Side-chain replacements in a minibinder against a PepSY-like protein

The target was a PepSY-like beta-lactamase-inhibitor protein from Algoriphagus, or possibly one domain of it. Its site lay across several beta strands and the loop at the end of the chain, and mixed charged, polar and aromatic side chains.

Target sequence: MKKNVLYLLIFLFAGSSFSLAQEKIEREVKVKPSEVPISARSWLKDSFEKVKKPKWFLEFSQEGKAYEAKFWWEEHYHSVKFDSLGNLKDVEIEISAEEMPIESWANVQSYFKGEFVDYSVQKIQRQIIGSESDVEDFFDEGEKEGITLRYEIVFDGKKDNWQVWEALFDENGSFMTLIRVQTKPVDHLIF

Starting binder, 65 residues: MIIYTFDEGDDFTIYYVEDDDGRFYYLLELRKDGKSYYLRITYSEVERFLDDDDEIKLRLLERAQ

This is the structural model for those sequences.
């Protein structure tokens, strides 16, 4: 009896440590700039001079509502997210693998090769997190104080079957989280 | 092979295609001047296209022709 309970607890503990993947559920709707908090619009204008026609979205996700600006700036596609009050959450910049530090990219590839039968990268984003002033200083002067850098990667990955995944890595390319992306059409998408 | 309509508008249709091996891809149909143009695109390209990004739409149309 106690021996069987011990094996069950060990098995359940080992089983509960399997996939950390959960499904990413997001919906975005385009909004007019006038529907966006002034603080978010002002910060964007101050931080990215001469942005040409940023597109604004209201995002609904598991974490709640957010505002997102999407635009090209200095030859990279940017996505800047603000909370529902217009406070900065992060800046995401689409980059190539060649723009990652060599060691960071190598660590990412090691993770993919160890966790998936096969994979194909679709998108790499450098994620920049910090206070509004620290992030502004980072873009103006390259100052990293107060800044957290991460890499968010969308890829096709086969474990048992092919799926689209989103993985988060720290600035050294060390794995943090894995999320499955909802890709199939469904009658009732969760918003 | 299974084909679903993923999304559609006046000038486009996006299909989700799953082959017999369980692989999948997206197929974009662009309609212009009475003609249909088809190309395979990634999930990330679907996201960008649906964001109404003028640059991606132009690049995809050029690639499809």

All structures and binding effects described here were predicted by computation, and none was measured in a laboratory. Each variant was compared with its parent, the best design up to that point.

(1) The predicted effect of R48→Q was stronger binding. In the binder's first helix, R48 had rested against target Y77 and formed a salt bridge with target E94. Glutamine kept the Y77 contact and hydrogen-bonded to E94 instead, while binder Y43 gained packing with target Q122 and binder D53 with target Y77. A neutral hydrogen-bonding side chain may have let the helix seat better, even though binder E47 now lay near the like-charged E94. This variant became the parent.

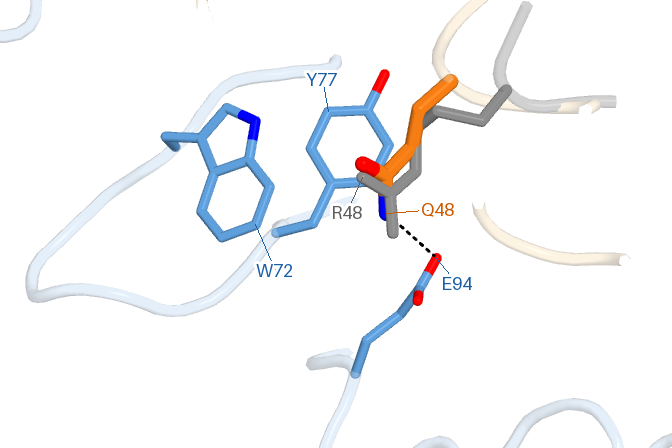
R48→Q beside target W72, Y77 and E94, with the old side chain in gray, the new one in orange and target residues in blue. The close-ups each come from a single predicted structure, whose polar contacts are dashed; the discussion ignores those that don't recur across predictions.

(2) Y43→W was predicted to make a looser binder than the parent. Y43, in the first helix, had lain against target Q122, K123 and V154. Tryptophan retained the backbone hydrogen bond to Q122 but none of that packing, and the binder shifted. New bonds from binder D21 to target K158 and W162 did not compensate. The larger ring probably fitted poorly in the space tyrosine had occupied.

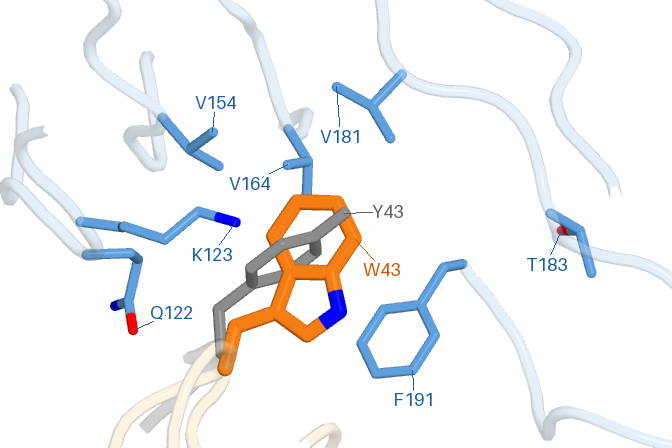
Y43→W among target residues including Q122, K123 and V154.

(3) For F24→L, predicted binding was down. From the binder's third strand, F24 had packed against target D156, W162, Q163 and V164. Leucine only grazed D156, W162 and V164. Although both residues are hydrophobic, this patch appeared to need the reach and flat face of the aromatic ring.

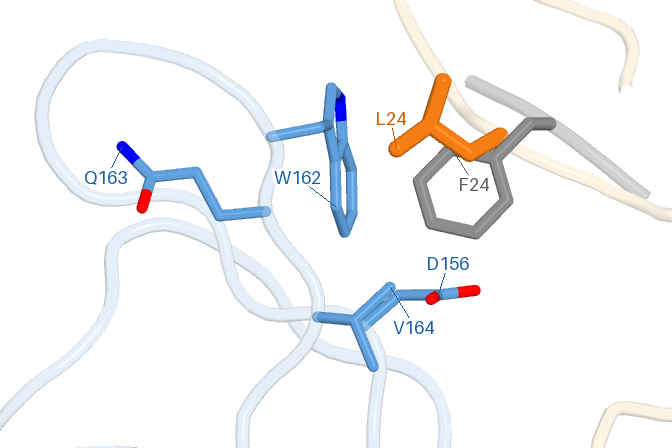
F24→L next to target D156, W162, Q163 and V164.

(4) With D53→E, the binder's modelled engagement with the target was severely impaired. D53, in the loop between the helices, had hydrogen-bonded to target W72 and touched Y77, whereas glutamate held no lasting contact. The binder moved, and neighbouring D52 lost its salt bridges to target K30 and K55 and its backbone hydrogen bond to the latter. Since the charge was unchanged, the extra methylene group presumably upset the loop's fit.

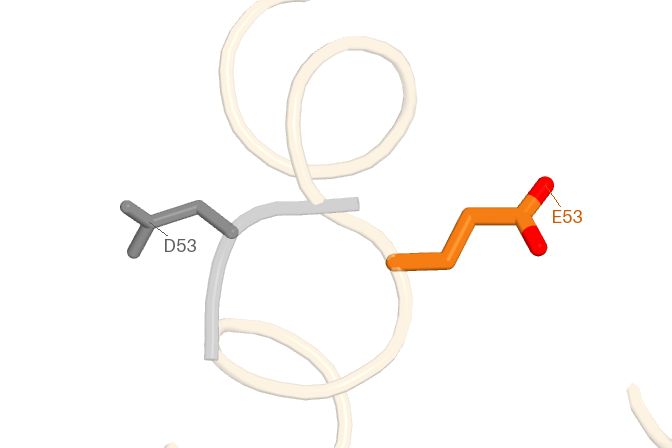
D53→E, with the old binder laid onto the new pose and no target residue near enough to be drawn.

(5) The Y43→I + E47→Q + E55→D variant was expected to bind far more weakly than the parent. Isoleucine only brushed target Q122 and V154, and glutamine gave up the salt bridge from E47 to target K123. D55, in the second helix, still lay against target W72, but the binder as a whole shifted. The losses in the first helix were the plausible cause, although the replacements could not be judged separately.

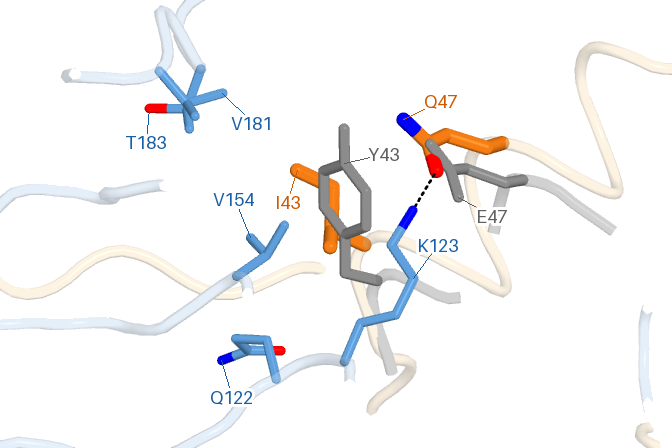
Y43→I + E47→Q near target residues including Q122, K123 and V154.

(6) With T42→S + Y43→T + R59→W, the modelled complex seemed much more loosely bound. In the parent, loop residue T42 had skimmed target Q122, Y43 had packed beside it, and R59 in the second helix had touched target W72. The variant could not be placed reliably, so its contacts were unknown. Removing the Y43 ring may have contributed, but so may either other change.

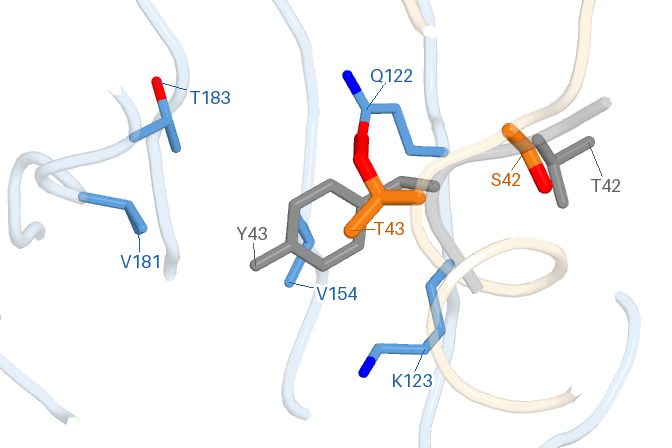
Y43→T + T42→S with target Q122, K123, V154, V181 and T183.

(7) Q48→Y made predicted binding neither stronger nor weaker. Tyrosine kept the contact with target Y77 and the hydrogen bond to E94, and added packing against W72 and E94. However, the binder shifted, so that its D53 stopped packing on Y77 and its E55 left W72. Gains and losses apparently cancelled, and Q48 was retained.

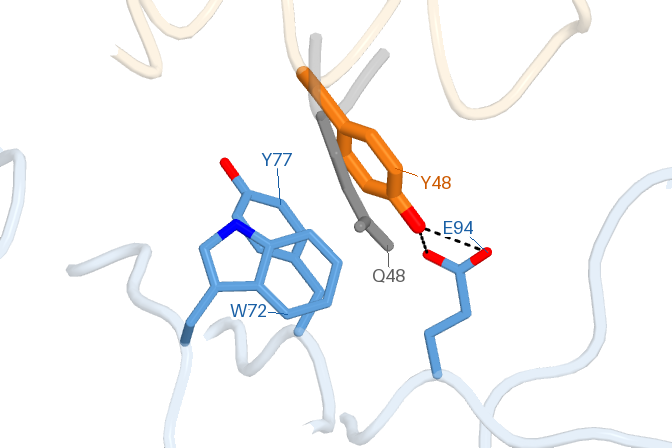
Q48→Y beside target W72, Y77 and E94.

(8) G22→P + F24→L + E55→L was predicted to give a looser binder. Proline, in the third strand, made a backbone hydrogen bond to target W162, which glycine had scarcely touched. L24 packed against target D156, W162 and Q163 but not V164, and L55 stayed on W72. F24→L had been unfavourable alone, and the other replacements together did not restore the parent's level.

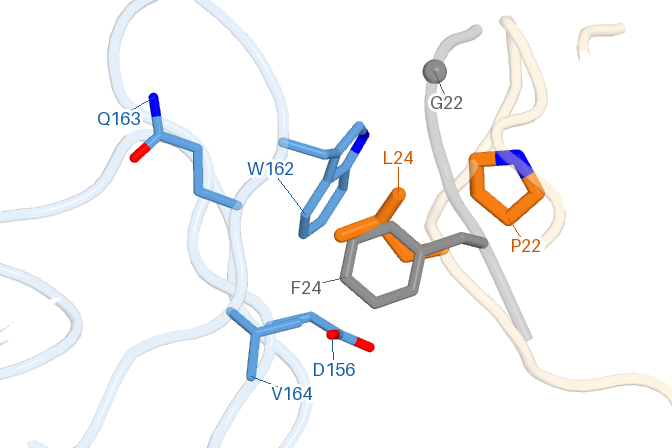
F24→L + G22→P next to target D156, W162, Q163 and V164.

(9) For R23→K + Y38→F + Q48→R, computed binding was sharply down. Lysine, in the third strand, still lay against target W162 but lacked arginine's hydrogen bond to S120, and adjacent binder F24 lost its W162 contact. Position 38, in the fourth strand, made no lasting contact in either form. R48 restored the salt bridge to target E94 and touched W72 and Y77. Reversing the first variant's gain probably explained part of the decline.

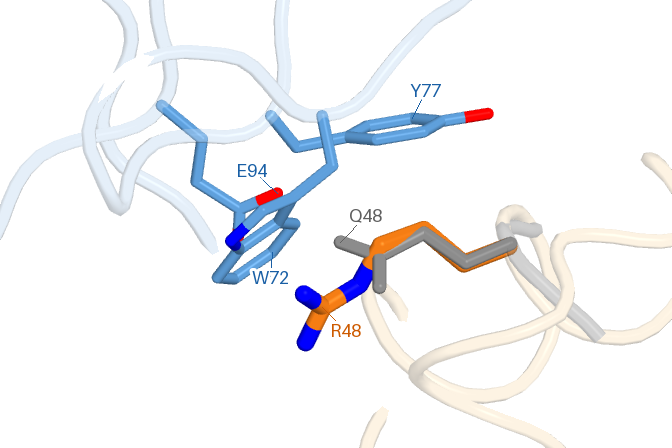
Q48→R beside target W72, Y77 and E94.

(10) When the binder took on E8→Y, its predicted engagement was impaired. Neither side chain at this first-strand position held a lasting contact with the target. The binder nevertheless shifted, and its F24 came off target W162. The effect seemed indirect, and the local contacts did not explain it.

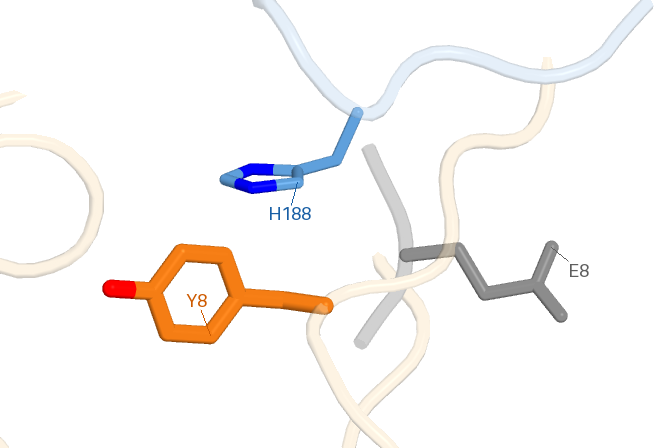
E8→Y with target H188.

(11) The D7→I variant was expected to bind more weakly than the parent. D7, also in the first strand, had no persistent partner, and isoleucine merely brushed target V186. Binder F24 again lost its packing against target W162, for no evident reason. As at position 8, exchanging an acid at the margin for a more hydrophobic residue created no substantial contact.

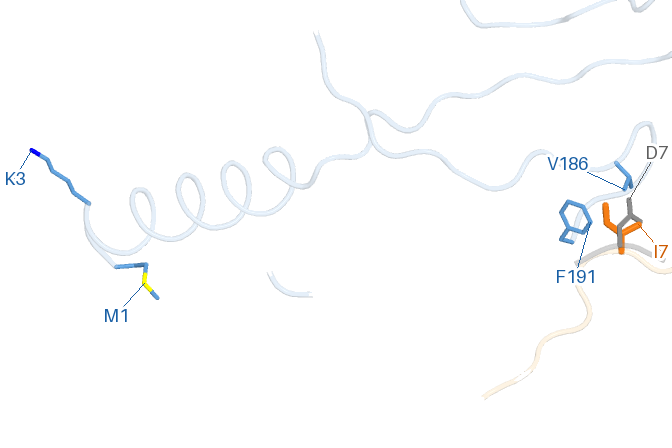
D7→I near target M1, K3, V186 and F191.

(12) With E47→R, the modelled complex seemed more loosely bound. E47 had formed a salt bridge with target K123 while lying close to the acidic E94. Arginine paired with target E28 instead, but approached the positively charged K70. The binder shifted, its Y43 lost packing with target Q122 and V154, and its F24 left W162. The K123 bridge apparently mattered more than relief from E94.

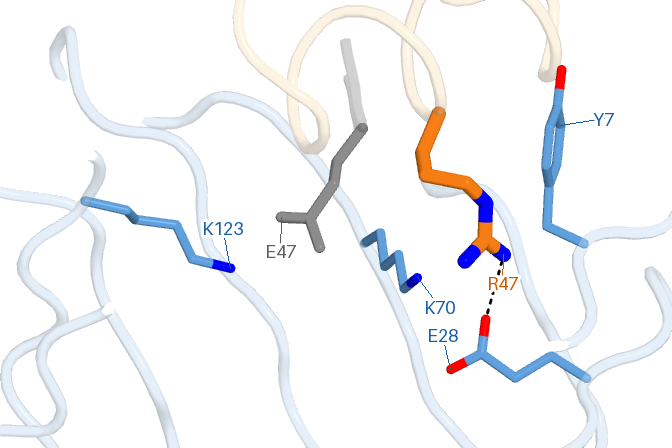
E47→R among target Y7, E28, K70 and K123.

(13) The predicted effect of S44→N was much weaker binding. Like serine, asparagine at this first-helix position hydrogen-bonded to target E94 and lay against K123, and it added a backbone hydrogen bond to Q122. Neighbouring binder Y43 exchanged its packing on target Q122 for V181. The larger side chain may have crowded the helix, but the contacts did not account for so large a decline.

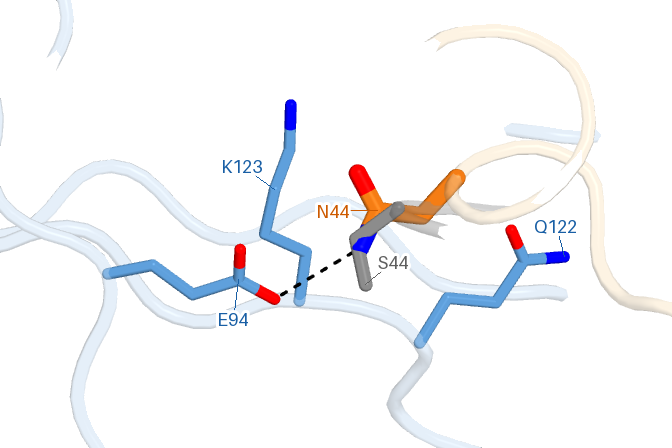
S44→N beside target E94, Q122 and K123.

(14) E55→K was predicted to leave the binder neither tighter nor looser. Lysine lay against target W72, as glutamate had, and added a salt bridge to target E75, while binder D53 lost its packing with target Y77. The tolerance of a charge reversal suggested that the sign of the charge mattered little here. The parent was kept.

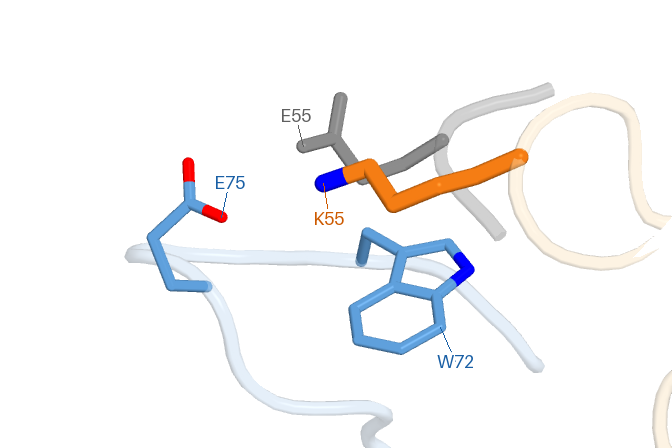
E55→K with target W72 and E75.

(15) For F24→R + E47→N + D52→T, predicted binding was steeply down. No dependable model of the complex emerged. The replacements removed the ring that had rested on target W162, the acid paired with K123, and the acid paired with target K30 and K55. Disturbing separate anchors at once probably left too little to orient the binder, although their individual shares were unknown.

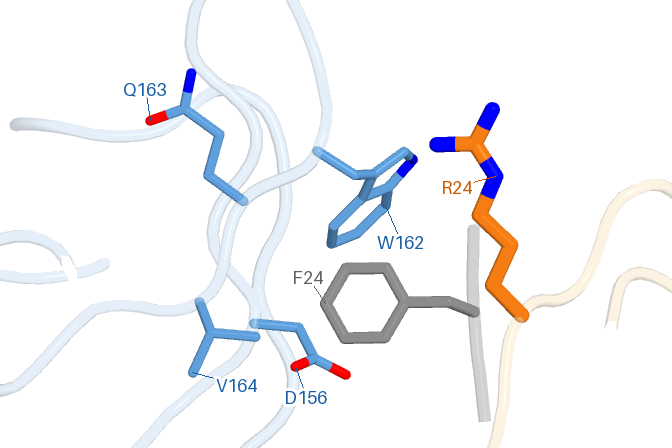
F24→R near target D156, W162, Q163 and V164, with the variant laid onto the earlier design's pose.

(16) When the binder took on E55→Y, its predicted engagement was enhanced. Tyrosine packed against target W72, the same partner glutamate had used, and distant binder Y4 gained contact with target K184. An aromatic ring plausibly offered the tryptophan a better surface than the flexible chain of glutamate or lysine. This variant became the parent.

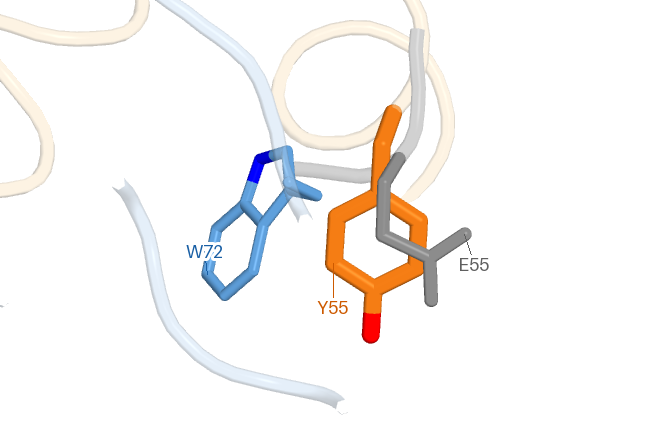
E55→Y against target W72.

(17) The F6→Y + Y16→L + L61→W variant was expected to bind more strongly than the parent. In the second strand, L16 packed against target T183, whereas Y16 had made no lasting contact in the parent. Position 6 traded a glancing contact with target P185 for one with T183, and binder F24 gained packing with target K184. Position 61, in the second helix, had no stable partner before or after. A closer fit to the target's terminal loop may have been responsible, but no replacement was tested alone. All three were carried forward.

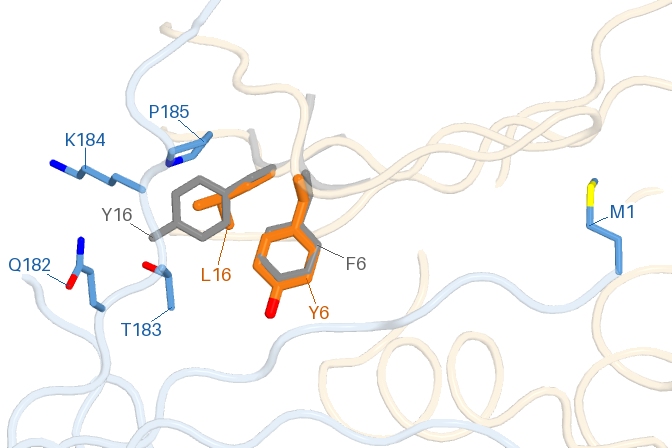
Y16→L + F6→Y near target residues including T183, K184 and P185.

(18) With E47→Y + D54→V + Y55→W, the modelled complex seemed far more loosely bound. The parent's E47 had formed a salt bridge with target K123 and its D54, in the second helix, with target K55, while its Y55 had rested on W72. The variant's position was too uncertain for contacts to be assigned. Losing both acids was a plausible cause, though the bulkier ring at position 55 could also have contributed.

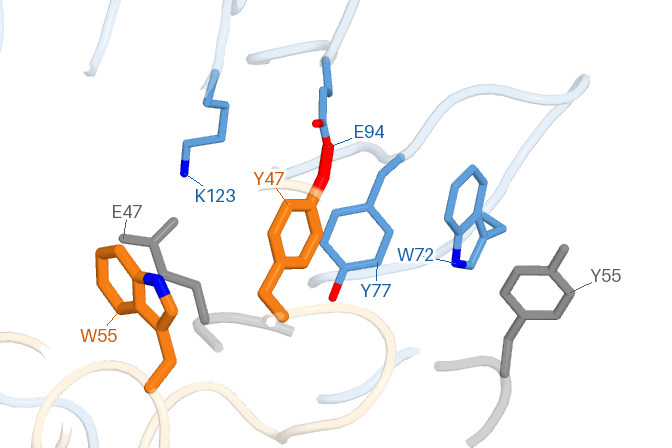
E47→Y + Y55→W with target W72, Y77, E94 and K123.

The best design overall was variant 17, which carried F6→Y + Y16→L + R48→Q + E55→Y + L61→W. It was predicted to bind far better than the starting design, and its interface was modelled with confidence.

Final sequence: MIIYTYDEGDDFTIYLVEDDDGRFYYLLELRKDGKSYYLRITYSEVEQFLDDDDYIKLRLWERAQ

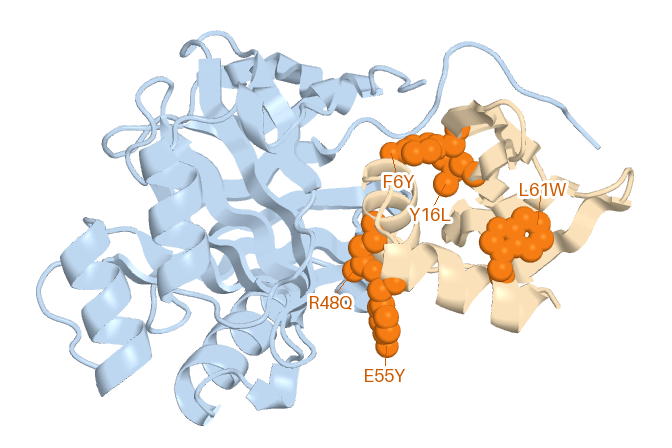
The whole final complex, with the target in pale blue, the binder in pale orange and the side chains that differ from the start as orange spheres.

Against this target, the predictions favoured aromatic side chains of the right size: phenylalanine at binder position 24 against target W162 and Q163, tyrosine at 43 against target Q122, K123 and V154, and tyrosine at 55 against target W72. Target E94 was best met by a small serine at 44 and a neutral hydrogen-bonding residue at 48, where glutamine and tyrosine performed alike.

They also favoured keeping the binder's acids, with E47 facing target K123 and the short aspartate at 53 reaching target W72. In the final model, binder D51 paired with target K70, D52 with target K30 and K55, and D54 with target K55, although none of these three was changed alone. The binder's strands held the target's terminal loop, through a backbone hydrogen bond from I3 to target L189, packing of I2, Y4 and L16, and a salt bridge from E18 to target K184.

The predictions argued against larger side chains at binder positions 43, 44 and 53, leucine at 24, arginine at 47 or 48, and the hydrophobic replacements tried at 7 and 8. Even conservative changes could be costly, and a new salt bridge or hydrogen bond did not by itself improve predicted binding.